# A nanobody against a WYL domain-containing protein from Geomicrobium

The surface this nanobody covered was mostly β-strand, with hydrophobic side chains set among polar and charged ones and flanked by loops. It belonged to a WYL domain-containing protein from Geomicrobium, and the sequence used may be just one domain.

Target: MIGYVLQHSLSSGKPVSIIYEAKDGILSQRRVTVRRMDENTALVWCHYKRAVRTLKIANILSAEKQKEYA

Starting nanobody (VHH): DVQLVESGGGLVQPGGSLRLSCAASGRTISTDTMGWFRQAPGKEREFVVAINWGGTTFDAVSLEGRFTISRDNAKNTVYLQINSLRPEDTAVYYCASMRNLDYGYDDEDGFQSYWGQGTLVTVSS

Folding the sequences together gives this model.
């Protein structure tokens, strides 16, 4: 499920929302667009931070496509 | 300062239902993403569900919709409705608060998250 949503972002260029657990258990909800990925990591554009980040896919706890009509 | 207090846990029969509550104090959670996690004995903590300020829900796929999160911003509280309880749902359930980084967040390091102390749910075999 999570990998499928990330792959959809990669192929479509559309943002997705994720729940991410960083080191020390710090949690965030982020809107990202996936630029590249392999089986362990994703290179993403973090829209609020306006920065590129490398995320561990294992630390992505959930991913959801952005709702378009809100 | 900031406290999240879970309640509503207890002993239930398989097939039953529970509603857990998480009351927040020390900050208004209306712009946070709120979530529920659980940890069964001897296992790693597991993500269950989350909801952001705009109503988007985030579900753990393995739980197949038996867990529903909701929020009441006027009461500064989130809820977890657990249906069709199974013995494998036995765990301590934790509420967590995280800021939604899509919303007016500062550029400083350290988005801070908060955790409750947990409420035990035991489903008899």
């Amino acid at each position: 499920m999570i990998g499928y949503v990330l792959q959809h972002s990669l192929s479509s260029g559309k943002p997705v929302s994720i729940i991410y657990e960083a080191k020390d258990g710090i949690l965030s909800q982020r809107r990202v667009t996936v630029r590249r990925m392999d089986e362990n990591t994703a290179l993403v554009w973090c829209h609020y931070k306006r920065a590129v980040r490398t995320l561990k896919i294992a630390n992505i706890l959930s991913a959801e496509k952005q709702k378009e009509y809100a | 300062d900031v406290q999240l207090v879970e309640s509503g846990g207890g002993l239930v029969q398989p097939g039953g239902s529970l509603r857990l509550s998480c009351a927040a104090s020390g900050r208004t959670i209306s712009t946070d993403t709120m979530g529920w996690f659980r940890q069964a004995p001897g296992k790693e903590r597991e993500f269950v569900v989350a909801i952001n300020w705009g109503g988007t829900t985030f579900d753990a796929v393995s739980l197949e919709g038996r867990f529903t999160i909701s929020r009441d911003n006027a009461k500064n509280t989130v809820y977890l409705q657990i249906n069709s309880l199974r013995p494998e749902d036995t765990a301590v359930y934790y509420c967590a608060s995280m800021r939604n980084l899509d919303y007016g967040y500062d550029d400083e390091d350290g988005f801070q998250s908060y955790w409750g102390q947990g409420t035990l749910v035991t489903v008899s075999s």

Residues are numbered sequentially along each chain, not by an antibody scheme. Nothing was assayed: all structures and effects on binding are a model's predictions.

At the start, the binder's framework lay over target Leu27, Leu61 and Ser62, and its Arg45 formed a salt bridge with target Glu21. CDR2 covered target Ser17 to Ile19, CDR3 ran along target Leu27 to Arg31, and all three binder loops met at target Gln29. Each round made one or more swaps in the running best, initially this starting design.

## Round 1

From what the model said, p.Gly55Tyr + p.Phe111Leu likely had no effect on binding. In CDR2, Gly55 had grazed target Lys67, and the tyrosine found no lasting partner. In CDR3, Phe111 had brushed target Ile26 and Leu27, while leucine brushed Ile26 and Ser28. Both positions seemed peripheral, and neither swap was kept.

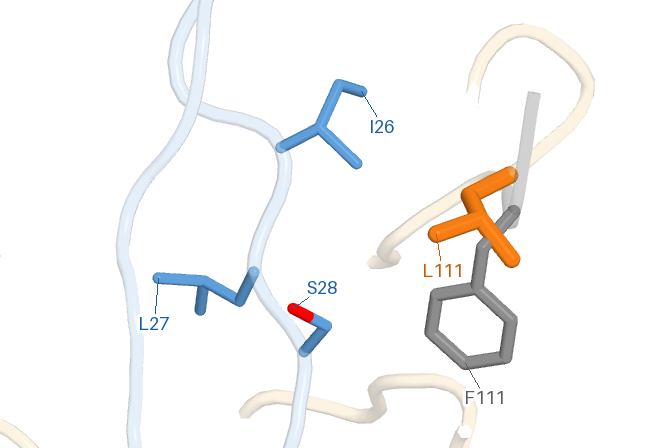
The p.Phe111Leu swap near target Ile26, Leu27 and Ser28, with the old side chain gray, the new one orange and target residues blue. Here and below, any dashes link polar atoms that lie close in one sampled model; the text follows the consensus of the predictions, so the two can differ.

## Round 2

The predicted grip of the p.Tyr105Glu variant neither tightened nor loosened. CDR3's Tyr105 had hydrogen-bonded through its backbone to target Tyr48, which glutamate only skimmed. Neither the ring nor that bond appeared essential, but the running best stayed.

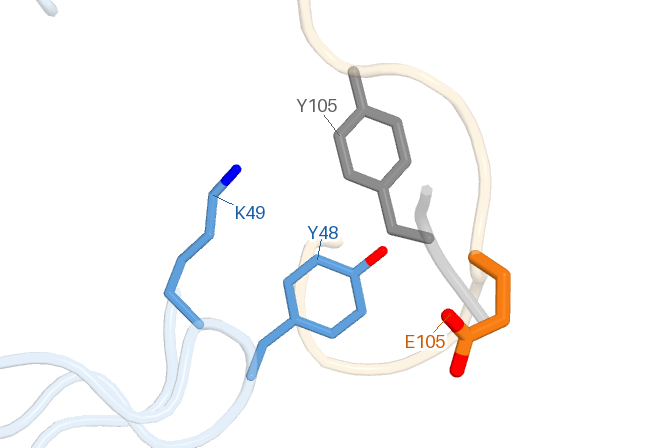
The p.Tyr105Glu swap beside target Tyr48 and Lys49.

## Round 3

Where p.Asn52Gln + p.Thr56Tyr + p.Met98Thr was made, predicted affinity slipped. In CDR2, Asn52 had hydrogen-bonded to target Gln29 and Thr56 had grazed target Lys67; CDR3's Met98 had rested against target Ile19, Leu27 and Ser28. The discarded variant could not be placed reliably. Lengthening the amide or shortening the methionine might have spoiled the fit, but no swap could be singled out.

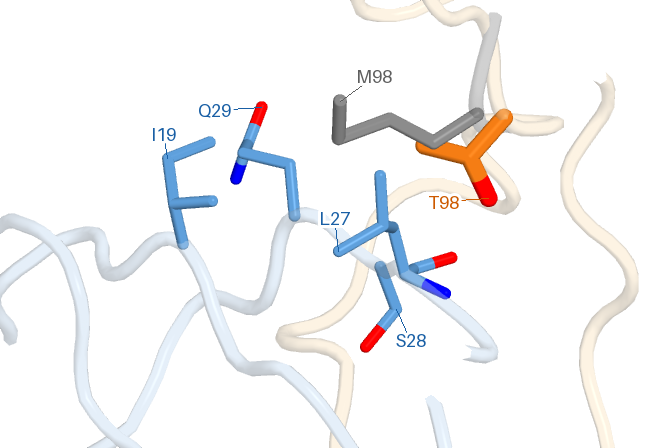
The p.Met98Thr swap, laid onto the earlier pose, with target Ile19, Leu27, Ser28 and Gln29.

## Round 4

The p.Phe58Asn + p.Asp106Pro + p.Ser113Ala variant was predicted to bind less strongly than the running best. CDR2's Phe58 had lain against target Ser17, Ile18, Ile19, Gln29, Ser62 and Glu64. In CDR3, Asp106 had brushed target Tyr48 and Lys49, and Ser113 had hydrogen-bonded to the backbone of target Leu27. With a ring and a hydroxyl removed and a proline added together, no dependable pose emerged, and the set was dropped.

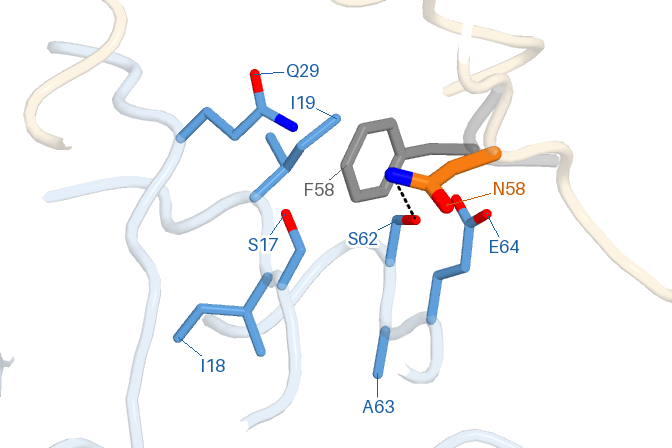
The p.Phe58Asn swap among target Ser17 to Ile19, Gln29 and Ser62 to Glu64.

## Round 5

By the model's account, p.Phe58Ile likely diminished binding. This swap alone left the binder without a convincing placement. Isoleucine is hydrophobic too, but its smaller, β-branched side chain probably could not span the patch from target Ile19 to Glu64 as the flat ring had. Phe58 stayed.

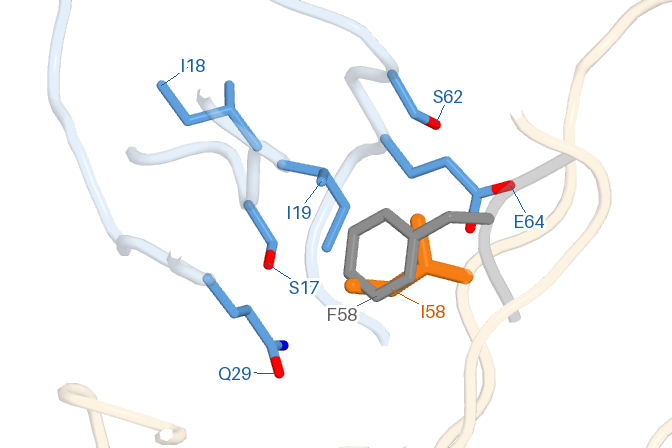
The p.Phe58Ile swap facing target Ser17 to Ile19, Gln29, Ser62 and Glu64.

## Round 6

The modelled grip of the p.Phe111Leu variant was essentially unchanged. Now on its own, the leucine settled against target Ile26, which the phenylalanine had only grazed. That closer hydrophobic contact brought no evident gain, and the swap was not retained.

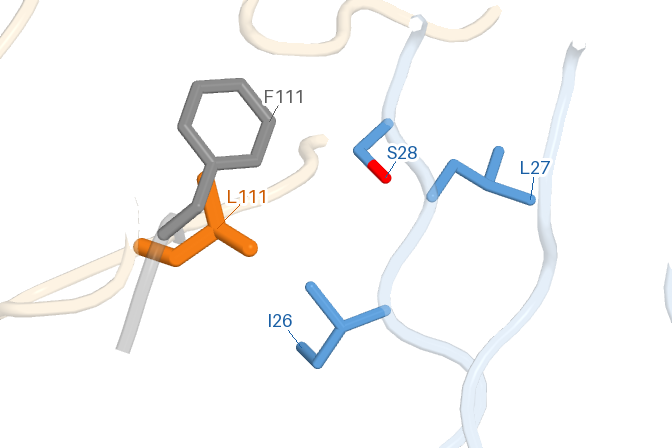
The p.Phe111Leu swap alongside target Ile26, Leu27 and Ser28.

## Round 7

With p.Phe58Leu, computed affinity slipped. Again the binder's position became uncertain, so the swap was dropped. Leucine lacks isoleucine's β-branch, which suggested that the patch around target Ile19 needed the breadth of a ring as well as hydrophobicity.

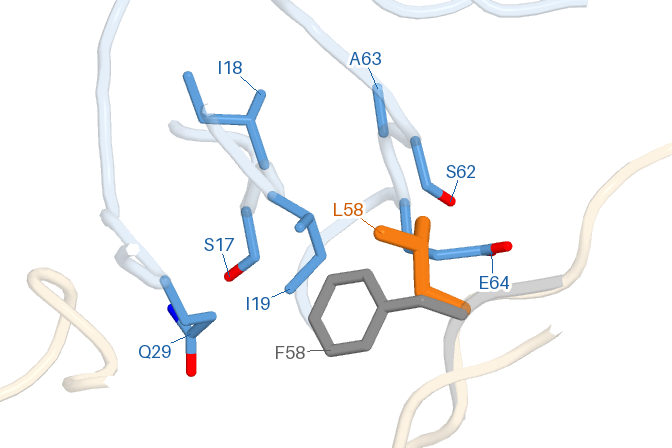
The p.Phe58Leu swap, laid onto the earlier pose, among target Ser17 to Ile19, Gln29 and Ser62 to Glu64.

## Round 8

The p.Thr57Asn + p.Tyr105Trp + p.Ser113Leu variant was expected to bind about as strongly as the running best. CDR2's residue 57 skimmed target Glu64 before and after. Trp105 lost the backbone bond to target Tyr48, and Leu113, unable to hydrogen-bond through its side chain, merely brushed target Leu27. The salt bridge to target Glu21 also went, as did contacts from binder Phe37 to target Leu61 and binder Ala50 to target Ile19. The contacts did not explain why these losses cost so little. Nothing was carried forward.

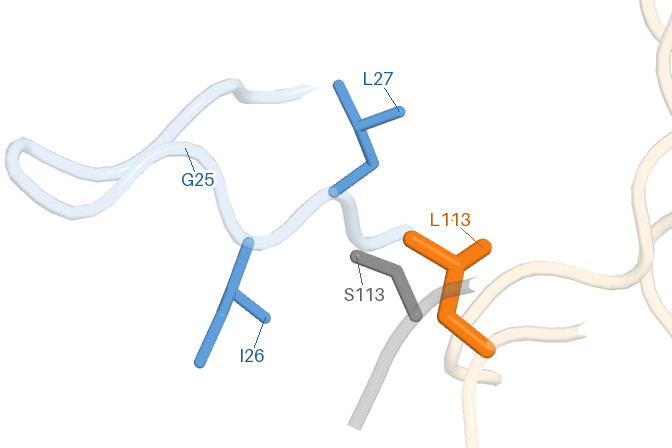
The p.Ser113Leu swap next to target Gly25, Ile26 and Leu27.

## Round 9

From what the model said, p.Ser113Asn likely enhanced binding. Asparagine preserved serine's hydrogen bond to the backbone of target Leu27 and also nestled against that residue, although binder Ala50 lost touch with target Ile19. The larger amide apparently suited this stretch of strand by supplying both a polar partner and close packing. This became the running best.

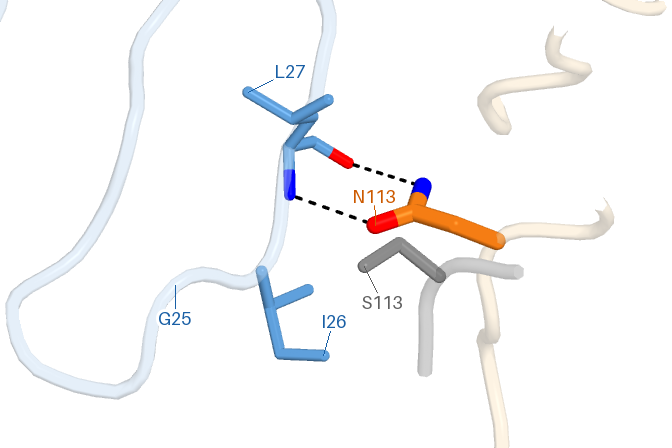
The p.Ser113Asn swap next to target Gly25, Ile26 and Leu27.

## Round 10

The predicted grip of the p.Trp53Phe + p.Thr56Ser + p.Phe111Arg variant held about level. CDR2's residue 53 had no persistent partner with either ring. In the running best, Thr56 leaned on target Glu64 and Phe111 on target Ile26 and Ser28; serine lost its contact, and arginine only grazed Ile26. Binder Asn52 also let go of target Gln29. These contacts seemed dispensable in this setting, but the swaps were not kept.

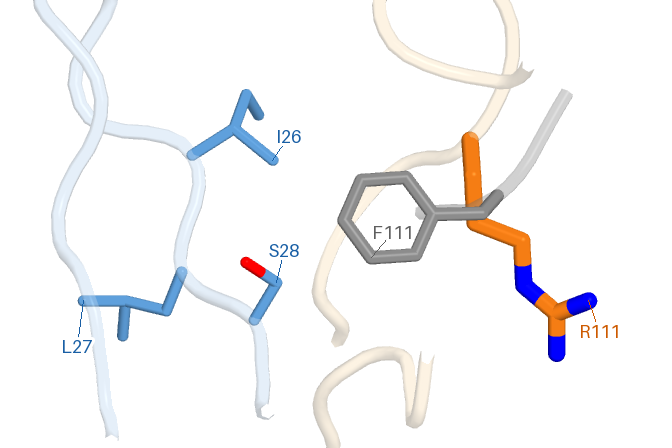
The p.Phe111Arg swap near target Ile26, Leu27 and Ser28.

## Round 11

Where p.Thr56Leu + p.Asp102Ala was made, predicted affinity climbed sharply. Leu56 kept threonine's contact with target Glu64 and reached Gln66 as well. CDR3's Asp102 had hydrogen-bonded to the backbone of target Arg31 and lain against Arg31 and Tyr48; alanine just brushed Tyr48.

The pose shifted. Binder Arg99 and Leu101 lost their backbone pairing with target Gln29, while binder Ala50 regained target Ile19 and binder Phe111 met target Arg30. Leucine may have found useful packing on the methylene groups of polar side chains, or alanine may have freed CDR3 to resettle. Both swaps entered the running best.

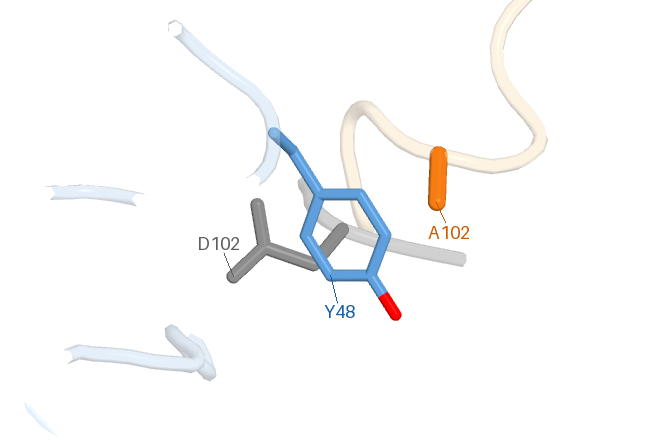
The p.Asp102Ala swap near target Tyr48, with the old binder laid onto the new pose.

## Round 12

The p.Thr33Ser + p.Asn100Ser variant was predicted to bind less strongly than the running best. CDR1's Thr33 had rested on target Gln29 and CDR3's Asn100 had grazed it. Both serines hydrogen-bonded to it, while binder Asn52 went from bonding with it to simple contact. The salt bridge to target Glu21 and binder Phe47's contact with target Ile19 disappeared. The new bonds apparently did not repay these losses, and the pair was dropped.

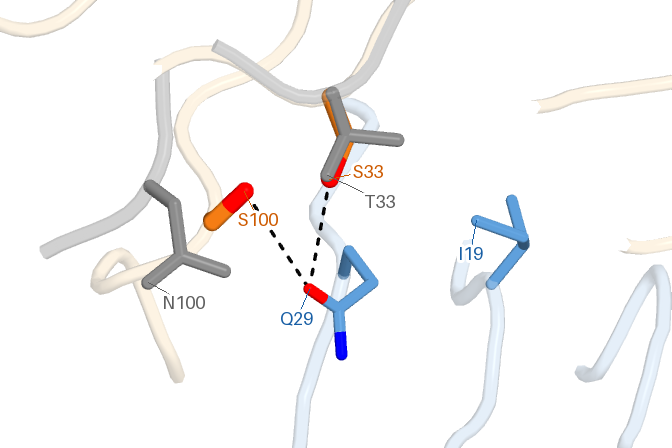
The p.Thr33Ser + p.Asn100Ser swaps with target Ile19 and Gln29.

## Round 13

By the model's account, p.Thr33Pro + p.Leu56Asn + p.Met98His likely diminished binding severely. Thr33 had contacted target Gln29, Leu56 target Glu64 and Gln66, and Met98 target Ile19 and Leu27. No trustworthy pose was found, and the set was discarded. Proline could have distorted CDR1, and the other swaps made nonpolar contact residues polar, but their effects could not be separated.

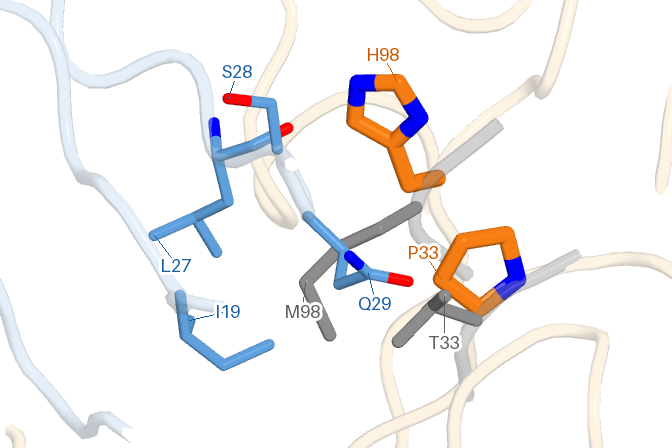
The p.Thr33Pro + p.Met98His swaps, laid onto the earlier pose, with target Ile19, Leu27, Ser28 and Gln29.

## Round 14

The computed grip of the p.Leu56Glu variant loosened greatly. Glutamate gave up leucine's packing against target Glu64 and Gln66 and hydrogen-bonded to target Tyr69 instead. The pose moved, parting binder Phe47 and Ala50 from target Ile19, and binder Phe111 from target Arg30. Repulsion from target Glu64, together with the lost nonpolar contact, was a plausible cause. Leu56 stayed.

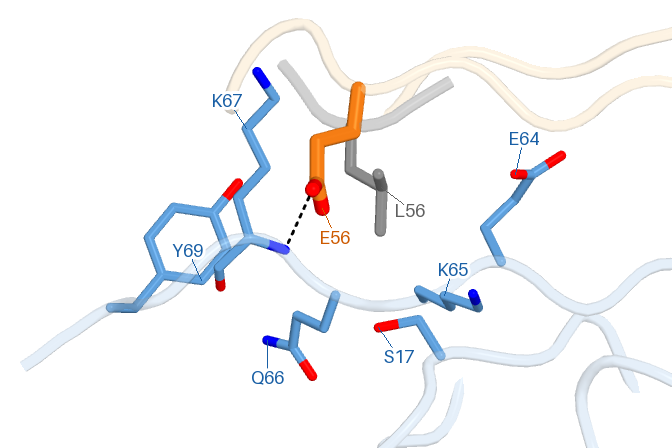
The p.Leu56Glu swap with target Ser17, Glu64 to Lys67 and Tyr69.

## Round 15

With p.Gly54Glu + p.Ala102Asp + p.Gln112Met, predicted affinity climbed. CDR2's Gly54 had lacked a steady partner, and glutamate just reached target Gln66. The restored Asp102 lost alanine's light touch on target Tyr48, and CDR3's residue 112 made no stable contact before or after. These contacts did not account for the gain, though Ala102 was evidently not required in this combination. All three swaps joined the running best.

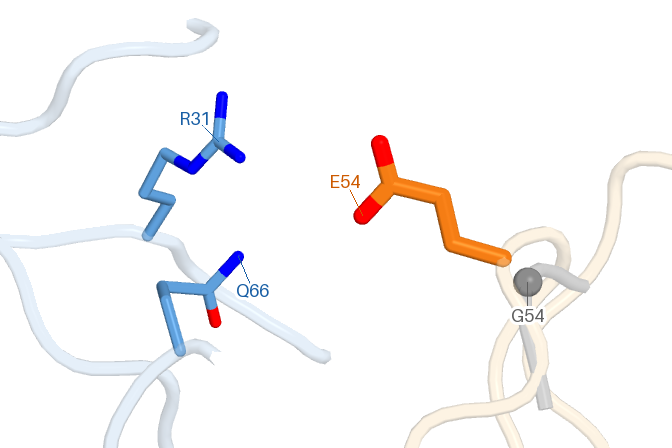
The p.Gly54Glu swap near target Arg31 and Gln66.

## Round 16

The p.Tyr105Asp + p.Glu108Arg variant was expected to bind less strongly than the running best. Neither CDR3 position held a steady target contact before or after, so any explanation had to be indirect, perhaps a change in the loop's shape or charge distribution. The pair was dropped.

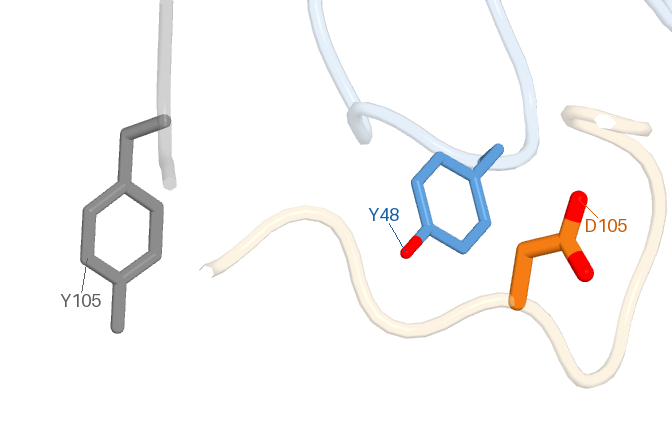
The p.Tyr105Asp swap near target Tyr48, with the old binder laid onto the new pose.

## Round 17

From what the model said, p.Leu56Glu + p.Glu108Arg likely diminished binding by a wide margin. Leu56 had by now been lying against target Glu64 and Lys67; glutamate only grazed target Ser17. Residue 108 still had no steady partner. Binder Arg99, Leu101 and Asp102 recovered hydrogen bonds to target Gln29, but binder Phe111 left target Arg30 and Lys49. The result echoed p.Leu56Glu alone, leaving the arginine's share unclear. Neither swap was kept.

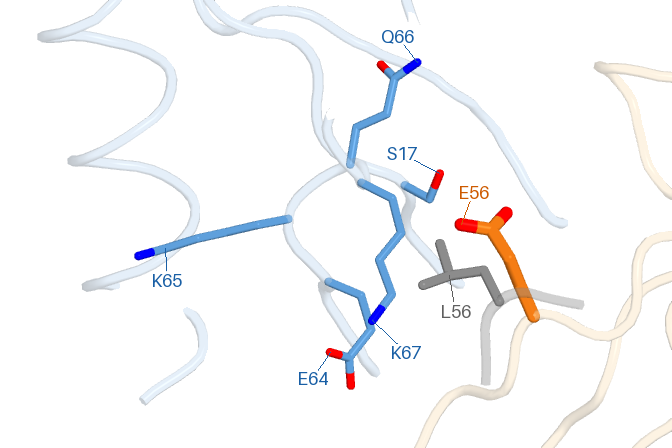
The p.Leu56Glu swap with target Ser17 and Glu64 to Lys67.

## Round 18

The modelled grip of the p.Asn100Asp + p.Asp106Pro + p.Glu108Arg variant loosened markedly. Asn100 had hydrogen-bonded to target Lys49; aspartate, despite its complementary charge, only brushed target Gln29. Residues 106 and 108 had no lasting contacts either way. Binder Arg99 and Leu101 again paired with the backbone of target Gln29, and Leu101 met target Arg30, but binder Phe111 left target Ser28 and Arg30 and the salt bridge to target Glu21 broke. CDR3 seemed to have rearranged, through no identifiable single swap, and the set was dropped.

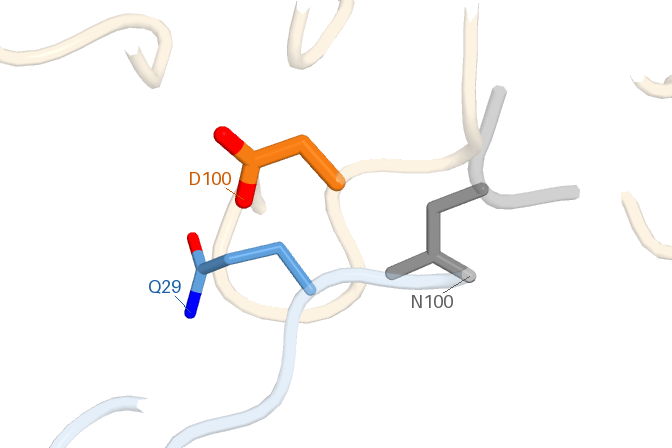
The p.Asn100Asp swap near target Gln29, with the old binder laid onto the new pose.

## The overall best

The round 15 design finished best, with a confidently modelled interface and far stronger predicted binding than the start. Its net changes were p.Gly54Glu + p.Thr56Leu + p.Gln112Met + p.Ser113Asn.

Final nanobody: DVQLVESGGGLVQPGGSLRLSCAASGRTISTDTMGWFRQAPGKEREFVVAINWEGLTFDAVSLEGRFTISRDNAKNTVYLQINSLRPEDTAVYYCASMRNLDYGYDDEDGFMNYWGQGTLVTVSS

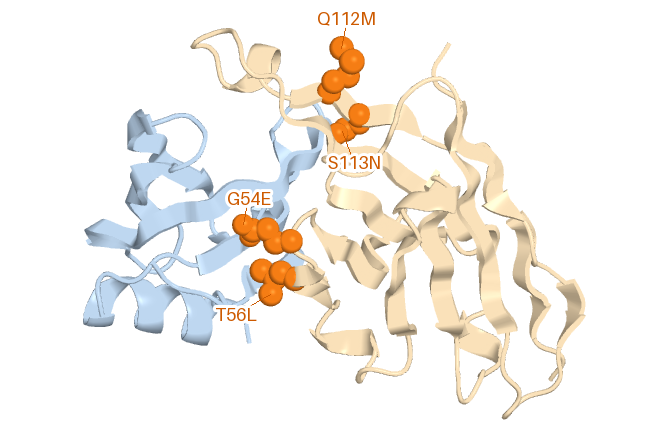
The final complex, with the target pale blue, the binder pale orange and side chains that differ from the start as orange spheres.

## What this target wants from a binder

The predictions favored nonpolar cover over target Ile19, Leu27 and Leu61. Binder position 58 needed its phenylalanine ring, supported by Met98 and framework Phe37, Phe47 and Trp115. Position 56 did best with leucine against target Glu64 and Lys67, and position 113 with asparagine, which both bonded to and lay against target Leu27.

The favored design also had polar Thr33 and Asn52 hydrogen-bonding to target Gln29, Arg45 pairing with target Glu21, and Asn100 and the backbones of Leu101 and Gly110 holding target Lys49. None of these was tested singly. Positions 105 and 111 tolerated quite different side chains early on, though Phe111 later gained contacts.

The predictions argued most clearly against aliphatic replacements at binder position 58 and glutamate at 56. Replacing Met98 or introducing Arg108 always accompanied weaker predicted binding, but only in combinations. Nor did they favor simply adding hydrogen bonds to target Gln29: variants that gained them while shedding packing elsewhere fared worse.